The target is the toxin ParE1 from Planktotalea frisia.

Target sequence: MSSFFVSDAASLRINEIYRCTRKTWGDPQARKYILGLFDLFDQLARRERPWRVIPAEFGVQGYFTQYEKHFLFWRKRKDGGISILSILAQNMDVANHLSSDAK

Starting nanobody, numbered sequentially along the chain: QVQLQESGGGLVQAGGSLRLSCAVSGSVSSLKVFDWYRQAPGKQRELVASLVPLGRKFYADSVKGRFTITRDNAKNTVYLQMNSLKPEDTAVYYCHARRLGSGPDDPRNNYWGQGTQVTVSS

Backbone model:
Amino acid sequence: MSSFFVSDAASLRINEIYRCTRKTWGDPQARKYILGLFDLFDQLARRERPWRVIPAEFGVQGYFTQYEKHFLFWRKRKDGGISILSILAQNMDVANHLSSDAK
Amino acid sequence: QVQLQESGGGLVQAGGSLRLSCAVSGSVSSLKVFDWYRQAPGKQRELVASLVPLGRKFYADSVKGRFTITRDNAKNTVYLQMNSLKPEDTAVYYCHARRLGSGPDDPRNNYWGQGTQVTVSS
Repeated sequence: MSSFFVSDAASLRINEIYRCTRKTWGDPQARKYILGLFDLFDQLARRERPWRVIPAEFGVQGYFTQYEKHFLFWRKRKDGGISILSILAQNMDVANHLSSDAK
Repeated sequence: QVQLQESGGGLVQAGGSLRLSCAVSGSVSSLKVFDWYRQAPGKQRELVASLVPLGRKFYADSVKGRFTITRDNAKNTVYLQMNSLKPEDTAVYYCHARRLGSGPDDPRNNYWGQGTQVTVSS
């Protein structure tokens, strides 16, 4: 049974995304954006969306997928599901934030 | 197979309260999004309240502070507590649920109840 697990770091990033989107665009847009993220987590857990390997220069093993203005970082789990490591805005310092979130 | 059945609607005076229930049956473990919509005569159906993953709740501006969505997982029932009701809350209220993965527009993974009438008199 394929499923997804959201790490503590990723959960905090989701909270930040919700807060920022709500402040800028209001509750309806924030809900839409968050639900799109969870839809993507489910699709990736079922391997129904393409993904790329995290470049070696970031020092973190795993995969990433783009969602709107963010990069979603994740790994495969032994049980067949996935772990969501981090979700970072495209304008963030990915190298710094990804290694910290993936610890 | 998922079935949704609303109950708890009726006639109430302004300032009063009602609690709507939505009994969810069938393959319920795969449902991850639970919503209440409403539709007044001559108006488009609108989202009233939503319960999404990680315990997040969303409300239309017109009902914030007055309505509360909750879920009882043991009873597979979703509730809408409606307080301080106003005549403009008069509408048919619909329960809606869906799975993750296919988005809100895929009719194959979105399930609707038949609706329950709420009428708020002055």

All structures and outcomes here are computed predictions, and none has been measured in the laboratory.

If R99→H + L100→Y go into the binder's CDR3, is the complex more or less stable? R99 has no steady contact, while L100 rests against target F4, F38 and D42.

Result: About equally stable, by prediction, so the starting design remains the running best. Y100 keeps leucine's partners and H99 only grazes target D39, which may explain why little changes.

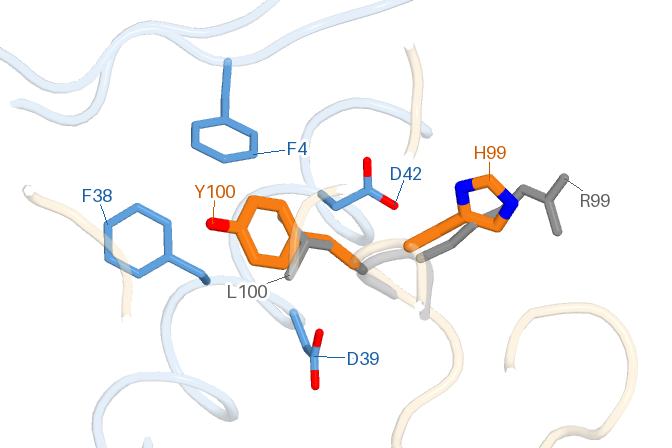
R99→H + L100→Y, with old side chains in gray, new ones in orange, and target F4, F38, D39 and D42 in blue. Throughout, dashed lines are the polar contacts of just the one model drawn; the text counts only contacts that most of the models share.

How does binding shift if the binder takes on P53→L + L100→F? P53 in CDR2 touches target F38, which L100 also contacts along with F4 and D42.

Result: It is predicted to weaken greatly, and both mutations are dropped. L53 adds target F4 and F100 adds D39, but binder V33 loses target L35 and binder F58 loses A30. This variant cannot separate the two effects.

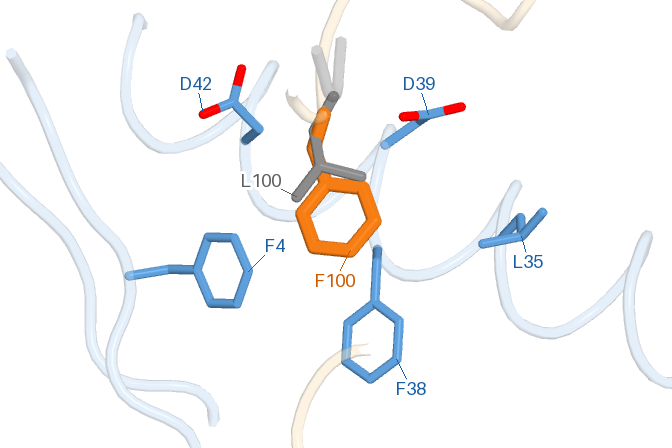
L100→F with target F4, L35, F38, D39 and D42.

Does G101→Y in CDR3 favour binding or disfavour it? The glycine's backbone hydrogen-bonds to target D39 and Q43.

Result: Disfavours it, in the model, so glycine stays. Y101 keeps the bond to D39 but lies against Q43 without bonding to it. A bulky ring may fit poorly where the loop runs so close to the target helix.

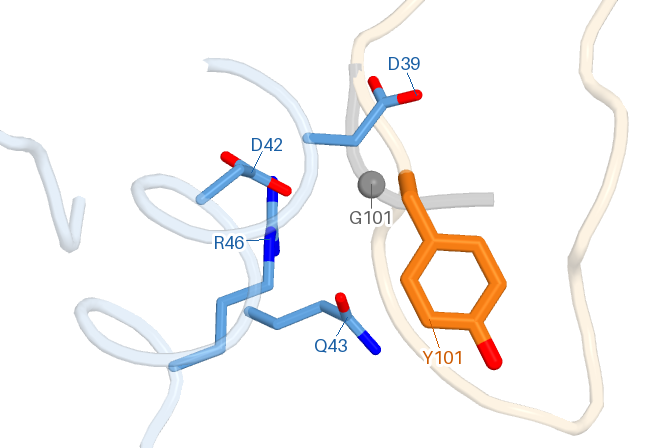
G101→Y with target D39, D42, Q43 and R46.

With S50→N in CDR2, is the complex more or less stable? The serine sits against target R31 and hydrogen-bonds to it.

Result: Much less stable, by prediction, and serine is retained. No reliable bound arrangement emerges, so there are no new contacts to interpret. Possibly the longer amide cannot reproduce the small hydroxyl's bond to R31.

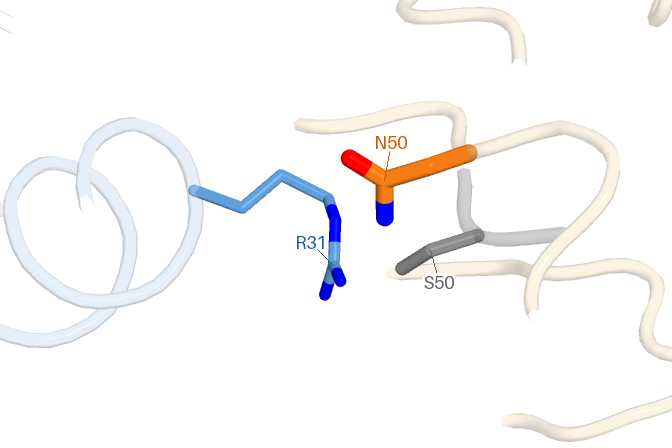
S50→N with target R31.

How does binding shift with V52→A + L54→Y in CDR2? V52 contacts target L35, and L54 contacts target F38.

Result: It is predicted to strengthen, and this variant becomes the running best. A52 scarcely reaches L35, while Y54 covers target F4, V6 and F38 and hydrogen-bonds to the V6 backbone. Binder R56 also gains contacts with target S11, I14 and F38. The loop may settle better onto this largely nonpolar patch, though neither mutation can be credited alone.

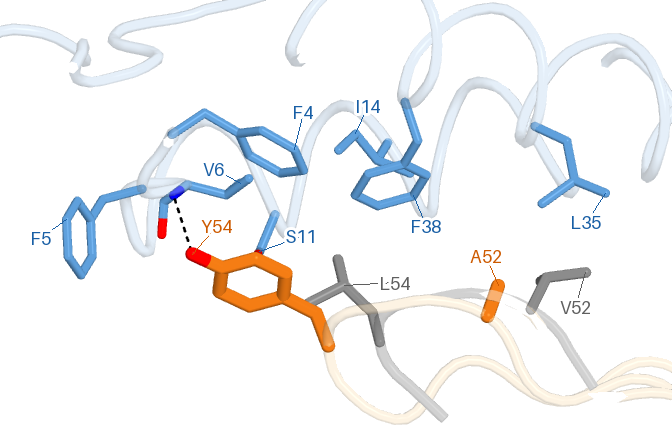
V52→A + L54→Y with target F4, V6, S11, I14, L35 and F38.

Does R56→L in CDR2 favour binding or disfavour it? The arginine lies against target I14 and F38, and hydrogen-bonds to N15 and the backbone of S11.

Result: Favours it, in the model, and L56 joins A52 and Y54 in the running best. Leucine settles against target Y18, the backbone of binder K57 bonds to that same tyrosine, and binder F58 gains target R22 and D27. A nonpolar contact and better seating of its neighbours seem to outweigh the lost hydrogen bonds.

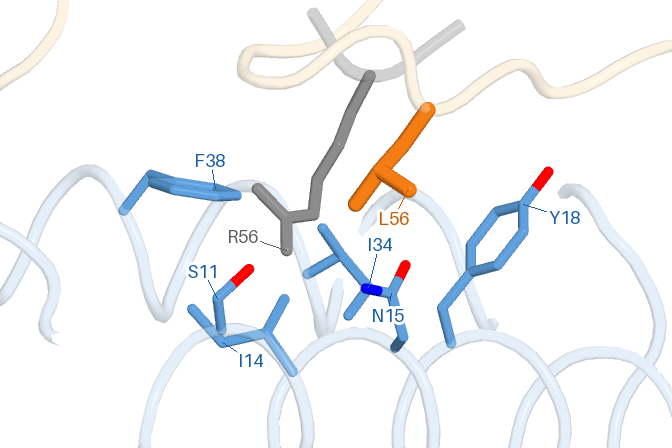
R56→L with target S11, I14, N15, Y18, I34 and F38.

If D35→G + L56→I go into the binder, is the complex more or less stable? D35 in CDR1 forms a salt bridge with target R31, and L56 leans on target Y18.

Result: Far less stable, by prediction, so neither is kept. I56 touches Y18 and F38, but G35 has no steady partner, and binder F58 slips off target R22 and D27. Losing the salt bridge is a plausible cause, despite a new hydrogen bond from binder Y37 to R31, but isoleucine may contribute.

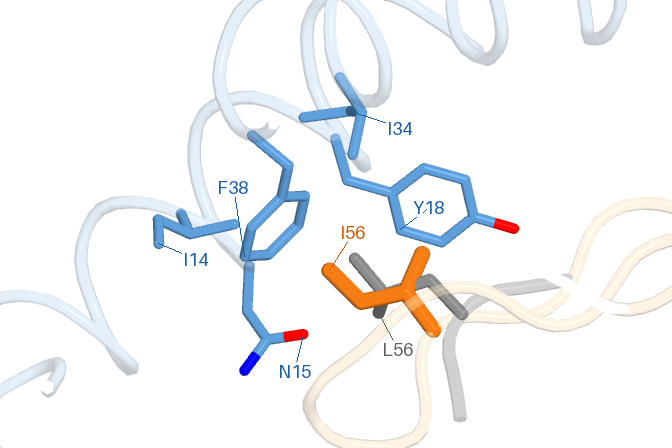
L56→I with target I14, N15, Y18, I34 and F38.

How does binding shift if the binder takes on F58→Y + L100→I? F58 in CDR2 spans target Y18, R22, D27, A30, R31 and I34, while L100 meets F4, F38 and D42.

Result: It is expected to weaken sharply, and the pair is discarded. Y58 keeps only D27, and I100 only F38. The added hydroxyl and the altered branching may each spoil a close fit.

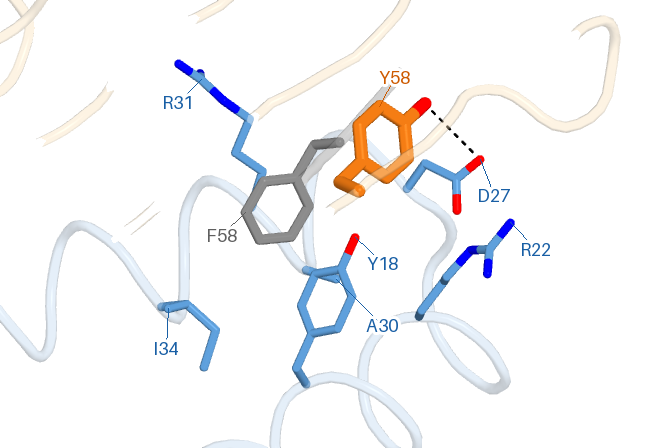
F58→Y with target Y18, R22, D27, A30, R31 and I34.

Does Y54→Q favour binding or disfavour it? In the running best, this tyrosine rests on target V6 and F38.

Result: Neither, the prediction suggests, and tyrosine stays. Q54 touches target S11, I14 and F38 and hydrogen-bonds to S11, perhaps making up for the lost contact with V6.

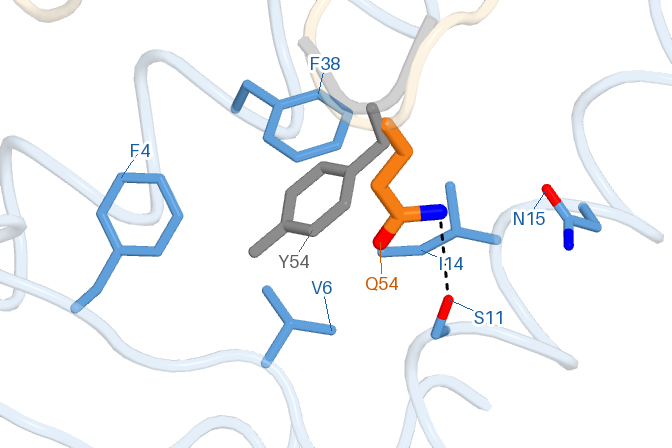
Y54→Q with target V6, S11, I14 and F38.

With G103→D in CDR3, is the complex more or less stable? The glycine only brushes target D39.

Result: About equally stable in the model, and the mutation is not adopted. D103 finds no lasting partner, although binder S102 gains a hydrogen bond to target E48. Position 103 appears to be peripheral.

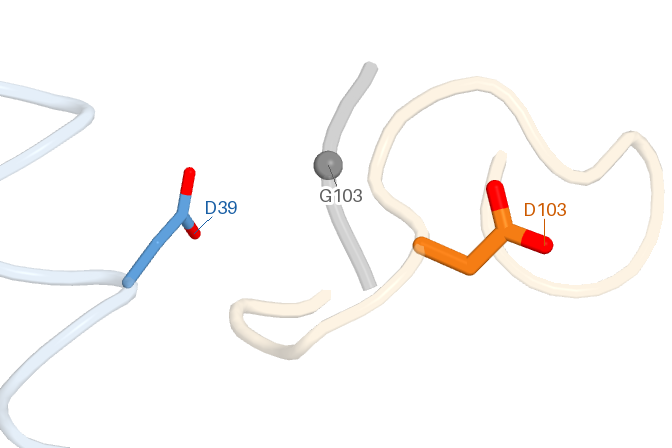
G103→D with target D39.

How does binding shift with G101→A + G103→D? The G101 backbone bonds to target D39 and Q43, while G103 grazes D39.

Result: It is predicted to hold about level, and both glycines remain. A101 bonds only to D39 and D103 has no steady contact, while binder S102 picks up target Q43 and E48. The backbone bond to Q43 thus seems dispensable, at least when a neighbour compensates.

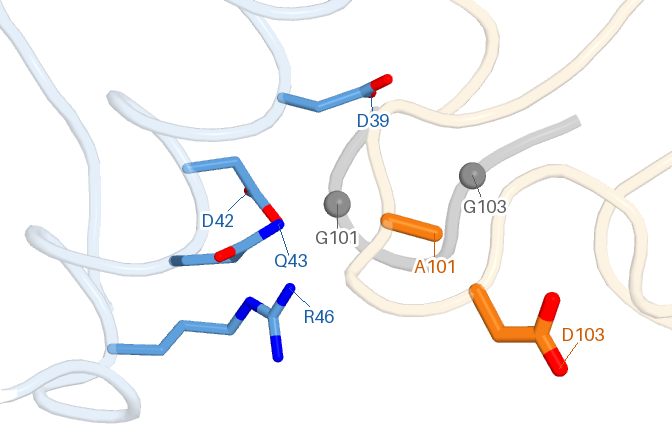
G101→A + G103→D with target D39, D42, Q43 and R46.

Does L56→V favour binding or disfavour it? The leucine lies against target Y18.

Result: Disfavours it, by prediction, so leucine is retained. V56 only skims target I14, N15, I34 and F38, and binder F58 loses target R22 and D27, as it does in the isoleucine variant. Valine is probably too short to reach Y18, and branching next to the backbone may shift the loop.

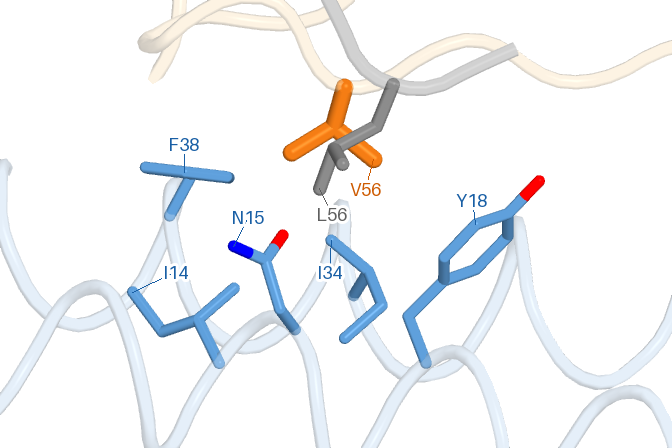
L56→V with target I14, N15, Y18, I34 and F38.

If S50→N + G101→E go into the binder, is the complex more or less stable? S50 hydrogen-bonds to target R31, and the G101 backbone to D39 and Q43.

Result: Much less stable in the model, and neither is carried forward. N50 touches R31 without a hydrogen bond, and E101 keeps only the backbone bond to D39. Since S50→N alone is very costly in the starting design, it could account for much of this loss.

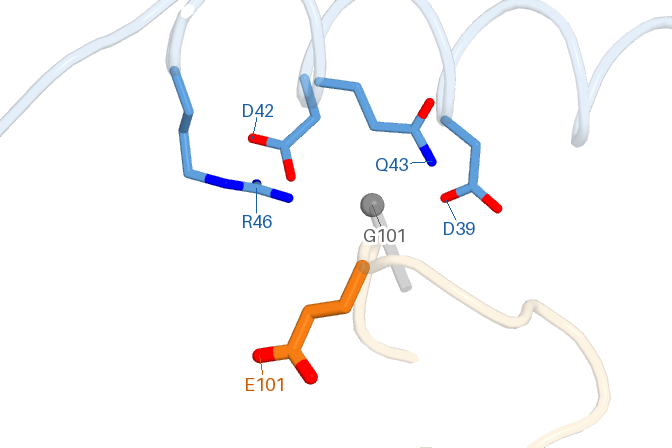
G101→E with target D39, D42, Q43 and R46.

How does binding shift if the binder takes on D35→V + P53→F? D35 pairs with the charge of target R31, and P53 sits on target F38.

Result: It is predicted to weaken greatly, and the variant is set aside. The binder docks differently, with F53 against target R52 and V35 lacking a steady contact. Removing the salt bridge again accompanies a large loss, though the new ring may share the blame.

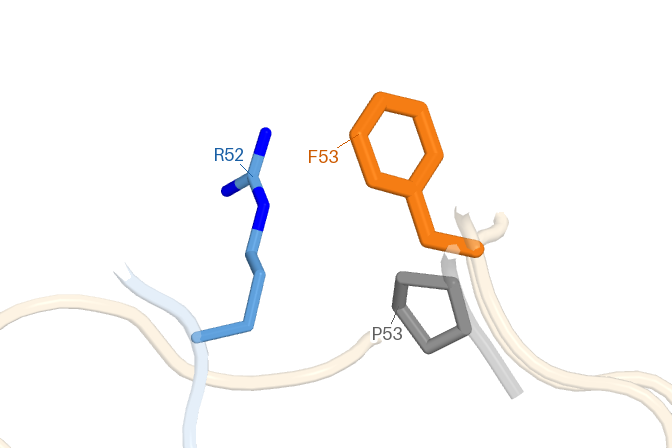
P53→F with target R52, the old binder laid onto the new pose.

Does R98→I in CDR3 favour binding or disfavour it? The arginine makes a salt bridge with target D39.

Result: Disfavours it, as modelled, so arginine stays. I98 hardly reaches target R31 and L35. Binder L100 also loses target F4 and D42, and binder G101 loses its bond to Q43, suggesting that the charge pair helps position the loop.

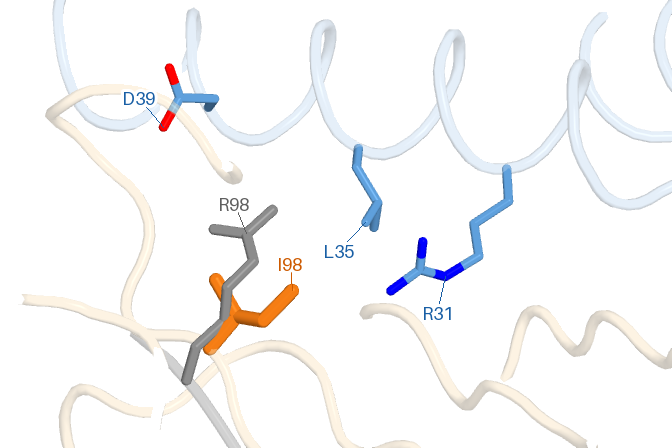
R98→I with target R31, L35 and D39.

With P53→L alone, is the complex more or less stable? The proline contacts target F38.

Result: About equally stable, by prediction, and proline remains. L53 keeps F38 and adds target F4 without evident benefit. This points to L100→F, or the combination, as the source of the earlier loss with P53→L + L100→F, although the surrounding CDR2 now differs.

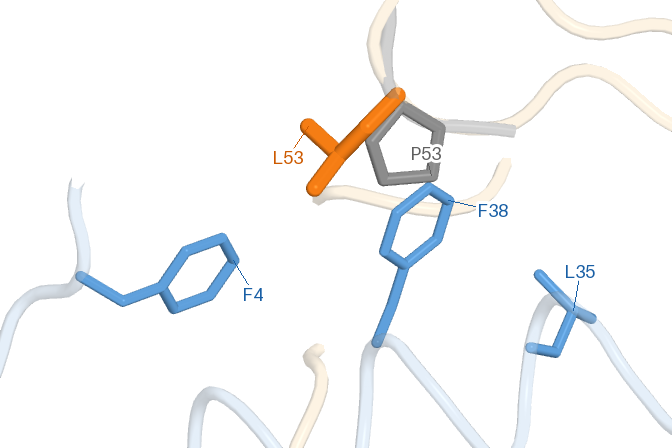
P53→L with target F4, L35 and F38.

How does binding shift with Y54→F? The tyrosine's partners are target V6 and F38.

Result: It is not expected to shift appreciably, and the running best is unchanged. F54 keeps both contacts, so the hydroxyl seems to add little.

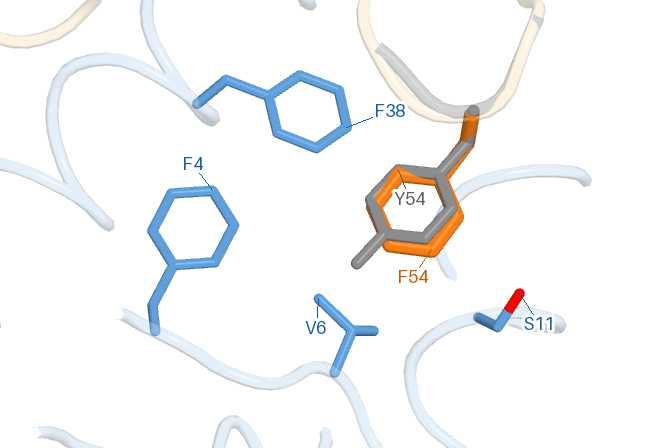
Y54→F with target F4, V6, S11 and F38.

Does Y54→L + K57→T in CDR2 favour binding or disfavour it? Y54 touches target V6 and F38, and the K57 backbone bonds to target Y18.

Result: Neither, according to the model, and the pair is not taken up. L54 meets target S11, I14 and F38, while T57 preserves the backbone bond, which needs no particular side chain. That leucine can return at 54 cautions against crediting tyrosine alone for the earlier gain.

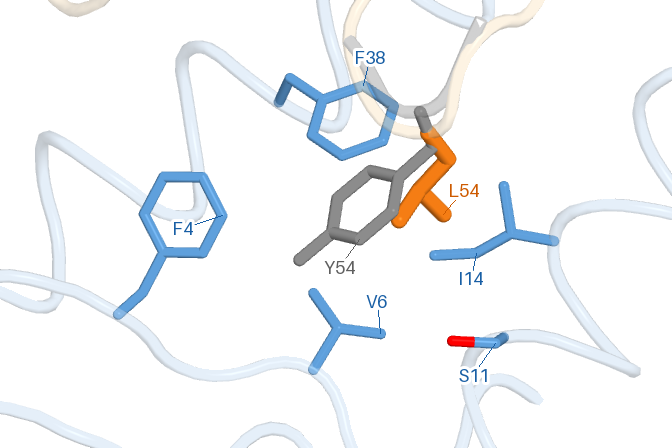
Y54→L with target V6, S11, I14 and F38.

If F58→V + L100→F go into the binder, is the complex more or less stable? F58 contacts target Y18, R22, D27, A30, R31 and I34, and L100 contacts F4, F38 and D42.

Result: Far less stable, by prediction, and both are dropped. V58 holds only Y18 and R31, and the backbones of binder K57 and Y59 lose their bonds to target Y18 and D27. F100 adds target L35 and D39. Removing the ring at 58 probably loosens CDR2, but L100→F also appears in another large loss.

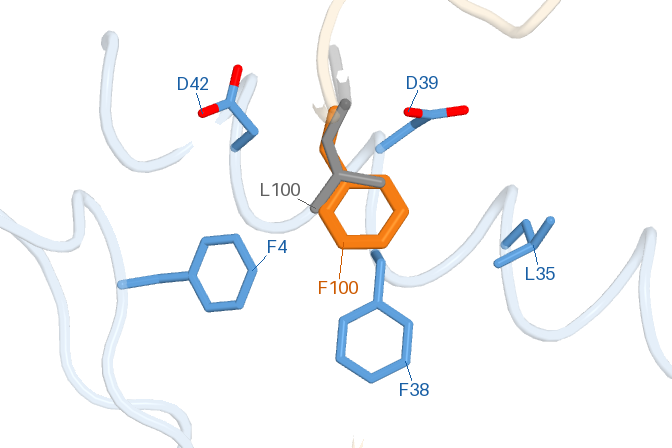
L100→F with target F4, L35, F38, D39 and D42.

The best design overall carries V52→A + L54→Y + R56→L and is predicted to bind far better than the start, with a confidently modelled interface.

Final sequence: QVQLQESGGGLVQAGGSLRLSCAVSGSVSSLKVFDWYRQAPGKQRELVASLAPYGLKFYADSVKGRFTITRDNAKNTVYLQMNSLKPEDTAVYYCHARRLGSGPDDPRNNYWGQGTQVTVSS

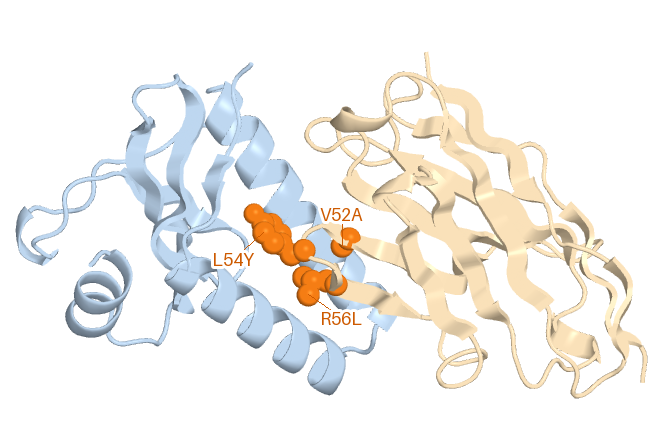
The final complex, with the target in pale blue, the binder in pale orange and the side chains changed by V52→A + L54→Y + R56→L as orange spheres.

The predictions favour a binder that lays nonpolar side chains along the ParE1 helices and meets their charges with complementary partners. Target R31 is best served by the binder's acidic D35 and small, hydrogen-bonding S50, and target D39 by the basic R98. Packing is carried by leucine at binder 56 against target Y18, phenylalanine at 58 across the surface from Y18 to I34, and leucine at 100 against F4, F38 and D42, where tyrosine is also tolerated alongside R99→H.

Alanine at binder 52 with tyrosine at 54 is favoured as a pair, though 54 accepts several side chains that keep contact with target F38. Binder positions 53, 57, 99 and 103 show some latitude, and 101 does best when small. The predictions argue against asparagine at 50, valine at 56, tyrosine at 101 and giving up the salt bridge at 98. Replacing D35 or F58 also looks risky, although that evidence comes only from paired mutations.